User: How can a small protein cover a surface that mixes greasy side chains with arginines, when the former favor burial and the latter need water or polar partners? My target is a DUF6875 domain-containing protein from Nocardia.

Target sequence: MSERVIGPRSGLQWVSLGDKSLSMCTAARSTVTSFKSWADRFLTQPCDDLGRDGPVCPYVRPSTRRDLLWLGQVPAVRPRLSWMRTIIEDALEIYPELPTGNGSSTSVLRGLITVFPNLGDYSLIDDLHAEFKSSFVERGFMLGQFYPGCDQPGLWNKEFRPLDAPLPMLVVRTMMTTDFPFLLDRTEWMDAYVRKFAPMIPAHVRSVVVGRLTSRADAPVPAYEVQPEDSACPLPAR

Starting 73-residue minibinder: MSLDLKIKTKFGTYDFDFDDFEANKKTYKKALEEYFNFIENYDDDENFEEIILAFGIVLLLAYLLSKEPFSFF

Folding the sequences together gives this model.
Amino acid sequence: MSERVIGPRSGLQWVSLGDKSLSMCTAARSTVTSFKSWADRFLTQPCDDLGRDGPVCPYVRPSTRRDLLWLGQVPAVRPRLSWMRTIIEDALEIYPELPTGNGSSTSVLRGLITVFPNLGDYSLIDDLHAEFKSSFVERGFMLGQFYPGCDQPGLWNKEFRPLDAPLPMLVVRTMMTTDFPFLLDRTEWMDAYVRKFAPMIPAHVRSVVVGRLTSRADAPVPAYEVQPEDSACPLPAR
Amino acid sequence: MSLDLKIKTKFGTYDFDFDDFEANKKTYKKALEEYFNFIENYDDDENFEEIILAFGIVLLLAYLLSKEPFSFF
């Protein structure tokens, strides 16, 4: 099967994490190894600070087991923002075309990881995330930002920092039904969520779901405050 | 109550009482743990997305019903 996917505008190469041939350069192998080490030590493990049972990310191990993760790297210390934009535009285009492995039913487990291993200015990751999130959400995807010291709080514990990662990166995955807490701040995000999932919801529960989601989309300004949350609230307003 | 919902999945039946948000919180926690266990361990790739959606609907309902009806943050 294809072990590589090429960005049509940028020429950036994303490689499968399961690529045993390792035709990539030493720096790319080092980035893959660092990602795998972090994922094994943190993402696939439970964490006391998480505020719930189970692993920090329930998808990483099943995705890795099925060879559904692709990783590309941008080694520049100070990449031009226009170049970074071109790369993320490519990610939006190629994500739905990624190989599905043994069948379309597990395509929801695909992940596309773009790493900036030498980036000195992490505000560029936040800027790109803010610029592109709506474009990914409109297509039924999610965009996540990660970097050393990322201060974005966890859904269940506001003191937890699940996006504090040793590598600066942007990650694309499919939107899951469990993502609605990340989508409540914008009407257009909830519209995309409903468009994706409402047709799949059985008719006898659909009115309950839509009614409750529509009610939350119209919530008063205090619900959209920058962000006093109760200790168990899964709904960061950022 | 007769207005309550019952949702069947391949892995269980989940009951919702619209007026008992504490019971619905327990259902949410149970469903979330079962969902994560399924995600990690299920090997039948033919039906994976269908089962994810069914569990996802349970989780969505449990979440929405675990909050007090008149309490928004």

Expert: It has to balance shape, burial and charge. Every structure and binding outcome here comes from computation rather than experiment.

User: True or false: the binder variant E40Y+E50Q+F72Y binds less tightly than the start.

Expert: True, far less tightly by prediction, and with no reliable pose. Tyrosine cannot keep Glu40's salt bridge to target Arg61, a plausible cause, since binder Glu50 and Phe72 only graze the surface.

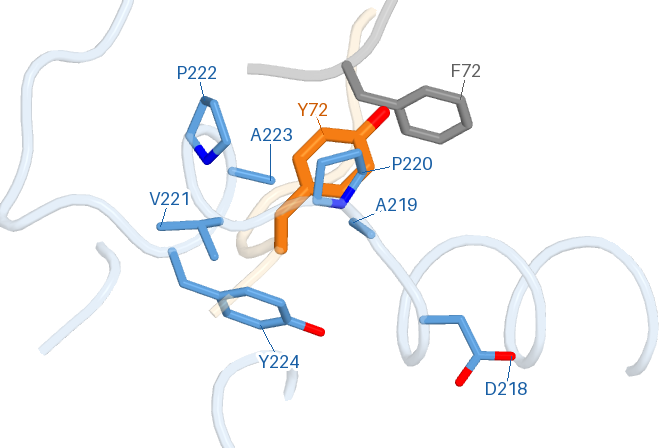
F72Y is overlaid on the earlier pose near target Asp218 to Tyr224, with the old side chain gray, the new orange and the target blue. Throughout, dashed lines are the polar contacts of just the one model drawn; the text follows the consensus of the predictions, so the two can differ.

User: Will the target be bound less tightly after L32D+L64W?

Expert: Yes, predicted binding weakens, and the pose is uncertain. Leu64 sits against target Val209, Arg212 and Leu213, where tryptophan may be too bulky. Aspartate at 32 could also destabilize the binder's first helix.

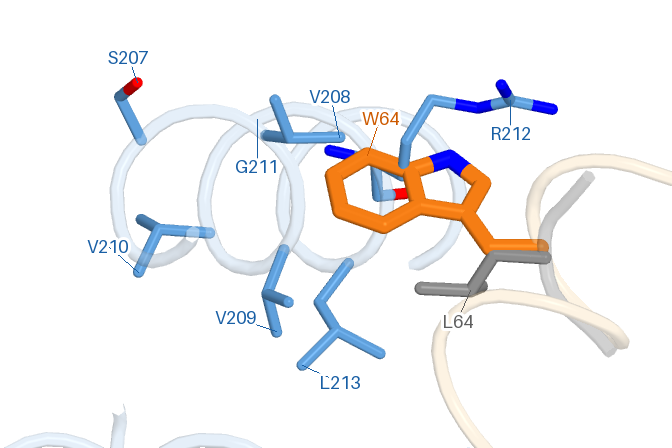
L64W is overlaid on the earlier pose beside target Val209, Arg212 and Leu213.

User: E40W+D45Y+E49Q: good idea or bad for binding?

Expert: Bad; predicted binding drops sharply, leaving no dependable pose. Three acids disappear, including the partners of target Arg61 and Arg66, so lost charge pairing is a likely contributor.

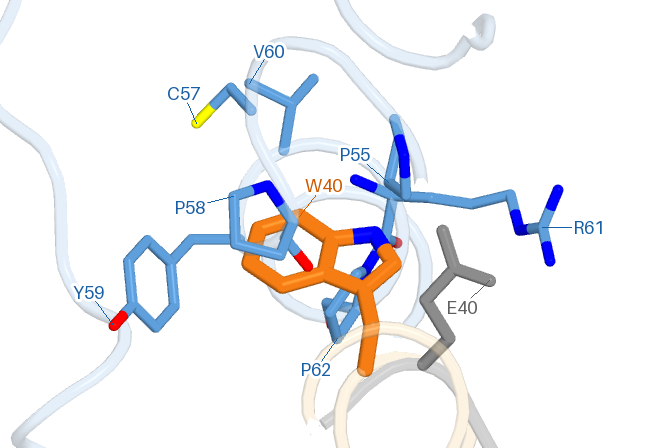
E40W is overlaid on the earlier pose near target Pro58, Arg61 and Pro62.

User: Say we introduce E50T+L64F. Gain, loss or no real change?

Expert: A predicted loss, with placement unresolved. A second aromatic replacement for Leu64 suggests limited room near target Val209 and Leu213, though neither comes alone.

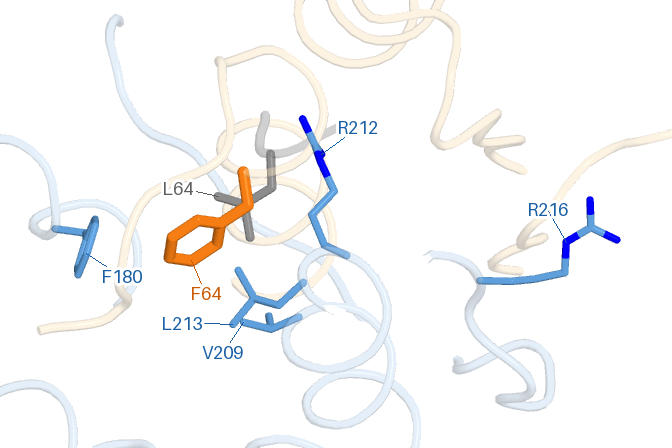
L64F is shown with target Phe180, Val209, Arg212 and Leu213.

User: True or false: E33D+D43E loosens binding.

Expert: False; modelled binding is roughly equal, so the start remains the current lead. Both mutations conserve charge: residue 33 stays near the like-charged target Asp53, and Glu43 only brushes target Arg65 and Arg66.

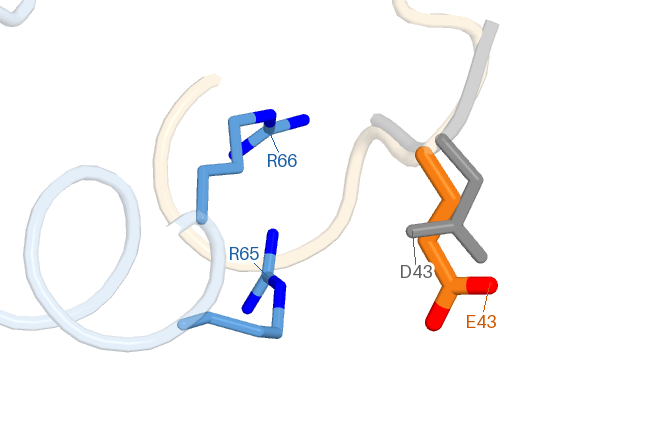
D43E is shown beside target Arg65 and Arg66.

User: Will binding weaken with Y42F+S71D+F73Y?

Expert: No, it is predicted to tighten, and this becomes the current lead. Tyr42 makes a backbone hydrogen bond to target Arg66, whereas Phe42 nestles against target Arg66, Thr106 and Leu109, perhaps more easily buried without the hydroxyl. Tyr73 gains contact with target Ala219, Asp71 has no steady partner, and binder Asp44 takes over the Arg66 salt bridge from Asp45. No single mutation can take the credit.

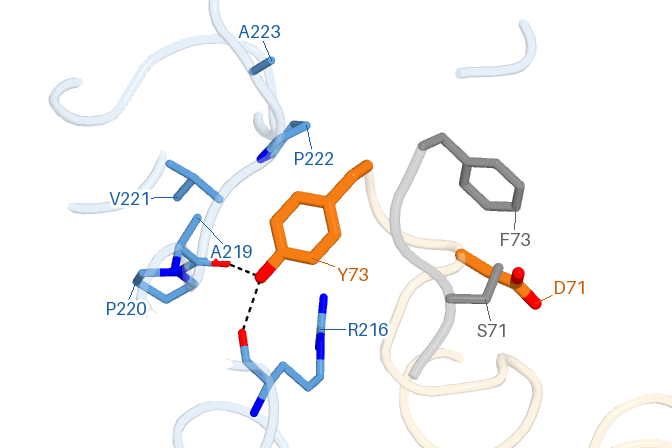
F73Y and S71D appear near target Arg216, Ala219 and Pro220, with the old binder overlaid on the new pose.

User: Is N47D+L53E+K67G a good idea or a bad one?

Expert: Good; predicted affinity rises greatly, and all three carry forward. Glu53 touches target Phe197 and Met200 as leucine does, Asp47 still skims target Ser105, and Gly67 drops a faint contact with target Arg212. These contacts hardly explain the gain. The pose also shifts, possibly helping: binder Glu40 pairs with target Arg65, and binder Glu33 escapes target Asp53.

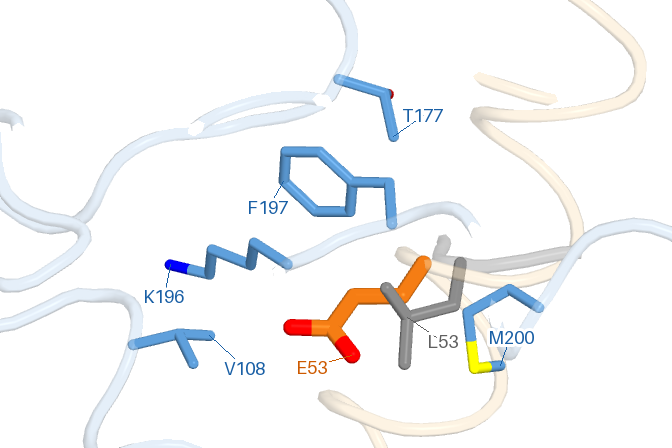
L53E is shown among target Lys196, Phe197 and Met200.

User: Suppose we add F36L+D43S. Gain, loss or neither?

Expert: A computed gain, and both join the current lead. Phe36 spans target Asp53, Gly54, Pro55 and Pro58, while leucine keeps only Pro58. Residue 43 has no stable contact either way. The smaller side chain may let the binder settle, as binder Lys6 gains a backbone hydrogen bond to target His204 and binder Leu64 reaches target Phe180.

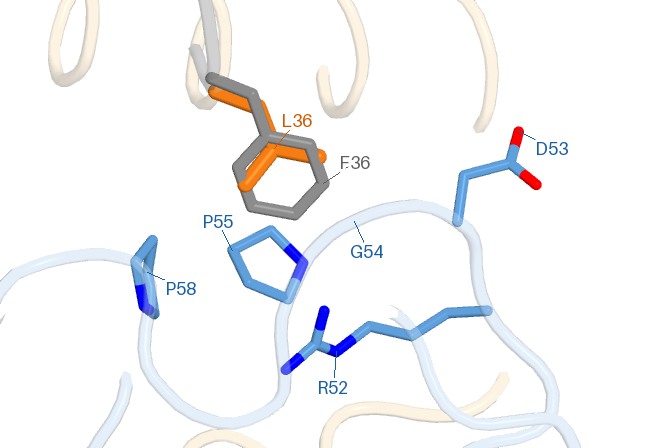
F36L is shown beside target Asp53, Gly54, Pro55 and Pro58.

User: True or false: E49D+Y63R binds less tightly than the current lead.

Expert: True, much less tightly in the prediction, with no trustworthy pose. Glu49 lies against target Ser105 and Val108, and Tyr63 against target Phe180. Shortening one and charging the other may disrupt both patches.

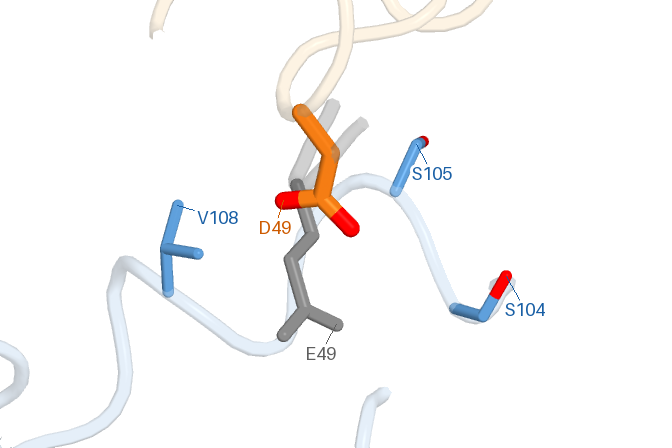
E49D is shown with target Ser104, Ser105 and Val108.

User: Will F18M+Y63V+Y73W loosen the grip?

Expert: Yes, expected binding weakens. Met18 and Val63 still meet target Val208 and Phe180, respectively, but without rings. In the current lead, Tyr73 occupies a pocket including target Leu50, Val56 and Phe160, and hydrogen-bonds to the backbone of target Leu155. Tryptophan stays there but loses that bond, which may contribute.

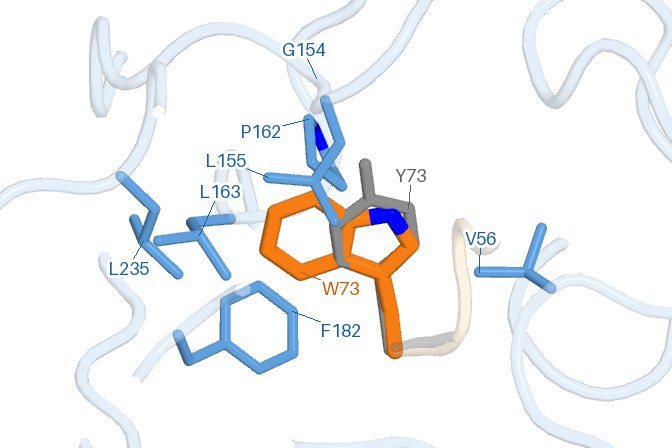
Y73W is shown among target Val56, Leu155, Pro162 and Phe182.

User: D47N+G56S+D71S: good or bad?

Expert: Bad; modelled binding falls steeply and the pose moves. Ser71 loses aspartate's salt bridge to target Arg52 and its packing with target Leu50 and Leu155. Ser56 gains hydrogen bonds to target Thr177, but its added bulk may displace the helix. Residue 47 remains peripheral.

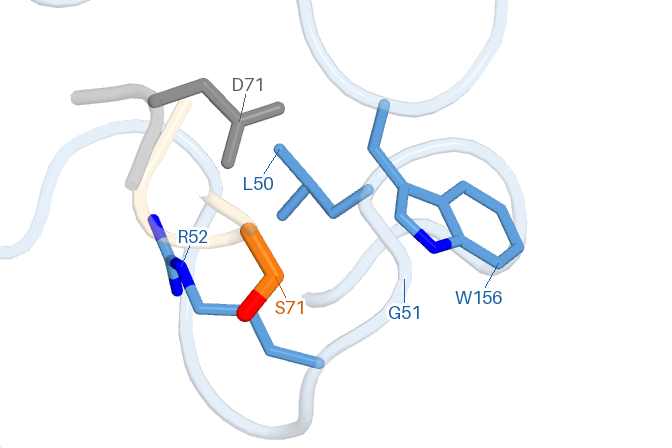
D71S appears near target Leu50, Arg52 and Trp156, with the old binder overlaid on the new pose.

User: Say we build in E49K+L60Q+L65P. Gain, loss or no change?

Expert: A large predicted loss, with a shifted pose. Lys49 keeps glutamate's contacts, but polar Gln60 gives up target Tyr193 and Leu213, which suit leucine's hydrocarbon. Residue 65 still only grazes the target, though proline may distort the second helix.

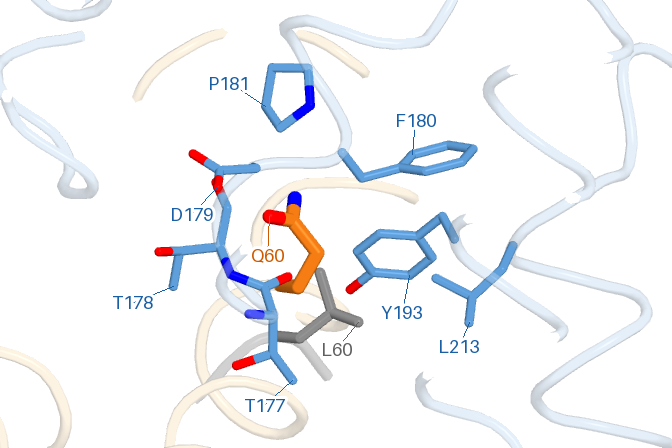
L60Q is shown with target Phe180, Pro181, Tyr193 and Leu213.

User: True or false: F42M+L61V weakens binding.

Expert: True, as modelled. Met42 keeps the backbone hydrogen bond to target Arg66 but loses the ring's packing there and on target Thr106 and Leu109. The shorter Val61 no longer reaches target Val209. Both probably leave less surface buried.

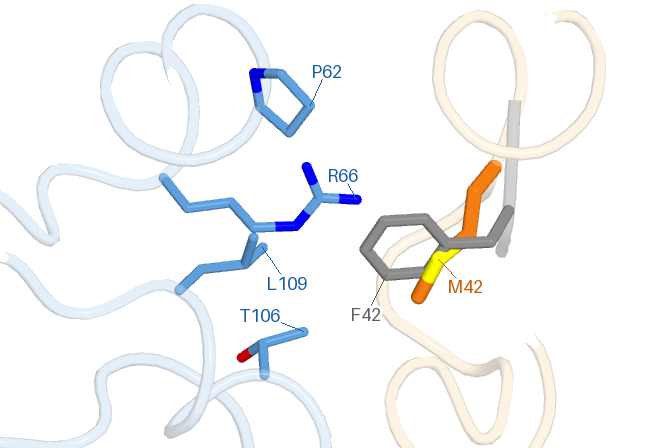
F42M is shown beside target Arg66, Thr106 and Leu109.

User: Will the target be held less tightly after E49R+Y63W?

Expert: Yes, predicted affinity falls and the pose shifts. Trp63 touches more than tyrosine does, adding target Pro181, Pro222 and Tyr224. However, Arg49 loses the backbone hydrogen bond to target Ser105 and approaches target Lys196, so repulsion may offset that packing.

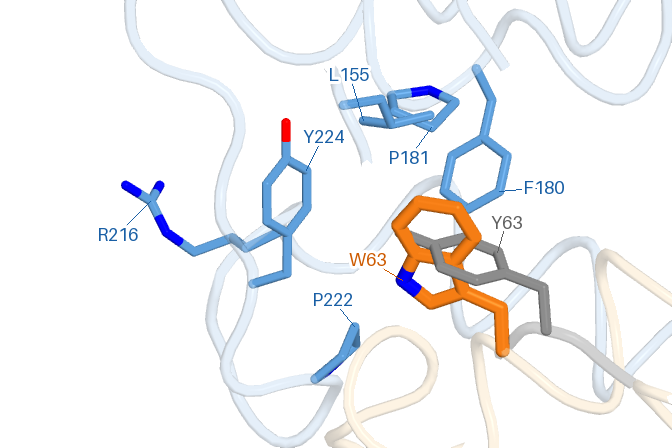
Y63W is shown among target Phe180, Pro181, Pro222 and Tyr224.

User: Y35F+L60E+L65M: good idea or bad?

Expert: Bad; computed binding drops sharply, and no convincing pose emerges. Phe35 lacks the hydroxyl for bonding to target Tyr59, and Glu60 would bring charge into leucine's hydrophobic site. Either seems a likelier cause than the peripheral Met65.

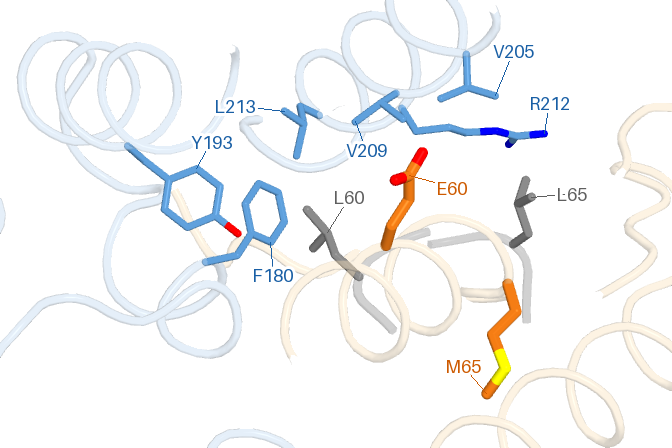
L60E and L65M are overlaid on the earlier pose near target Phe180, Tyr193, Arg212 and Leu213.

User: Which design comes out best overall?

Expert: The one carrying F36L+Y42F+D43S+N47D+L53E+K67G+S71D+F73Y. It is predicted to bind far better than the start, with a confidently modelled interface.

Final sequence: MSLDLKIKTKFGTYDFDFDDFEANKKTYKKALEEYLNFIENFSDDEDFEEIIEAFGIVLLLAYLLSGEPFDFY

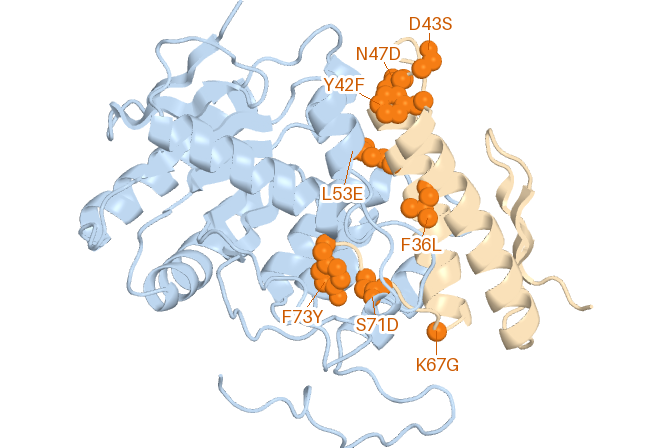
The final complex shows the target in pale blue and the binder in pale orange, with mutated side chains as orange spheres.

User: What does this target want from a binder?

Expert: The predictions favor hydrophobic packing bordered by acids, though grouped mutations leave individual preferences tentative. Binder Glu40, Asp44 and Asp71 pair with target arginines. Aliphatic Ile57, Leu60, Leu61 and Leu64 cover the target surface around Phe180, Met200 and Val209, while binder Leu36 suffices against target Pro58.

Rings are favored at binder Phe42 and Tyr63, and hydrogen-bonding tyrosines at 35 and 73. Binder Phe48 and Glu49 hold target Ser105 through backbone hydrogen bonds, and glutamate is accommodated at binder position 53.

The predictions argue against removing the paired acids, placing polar residues at 60 or aromatics at 64, enlarging Gly56, putting proline in the second helix, or bringing positive charge near target Lys196.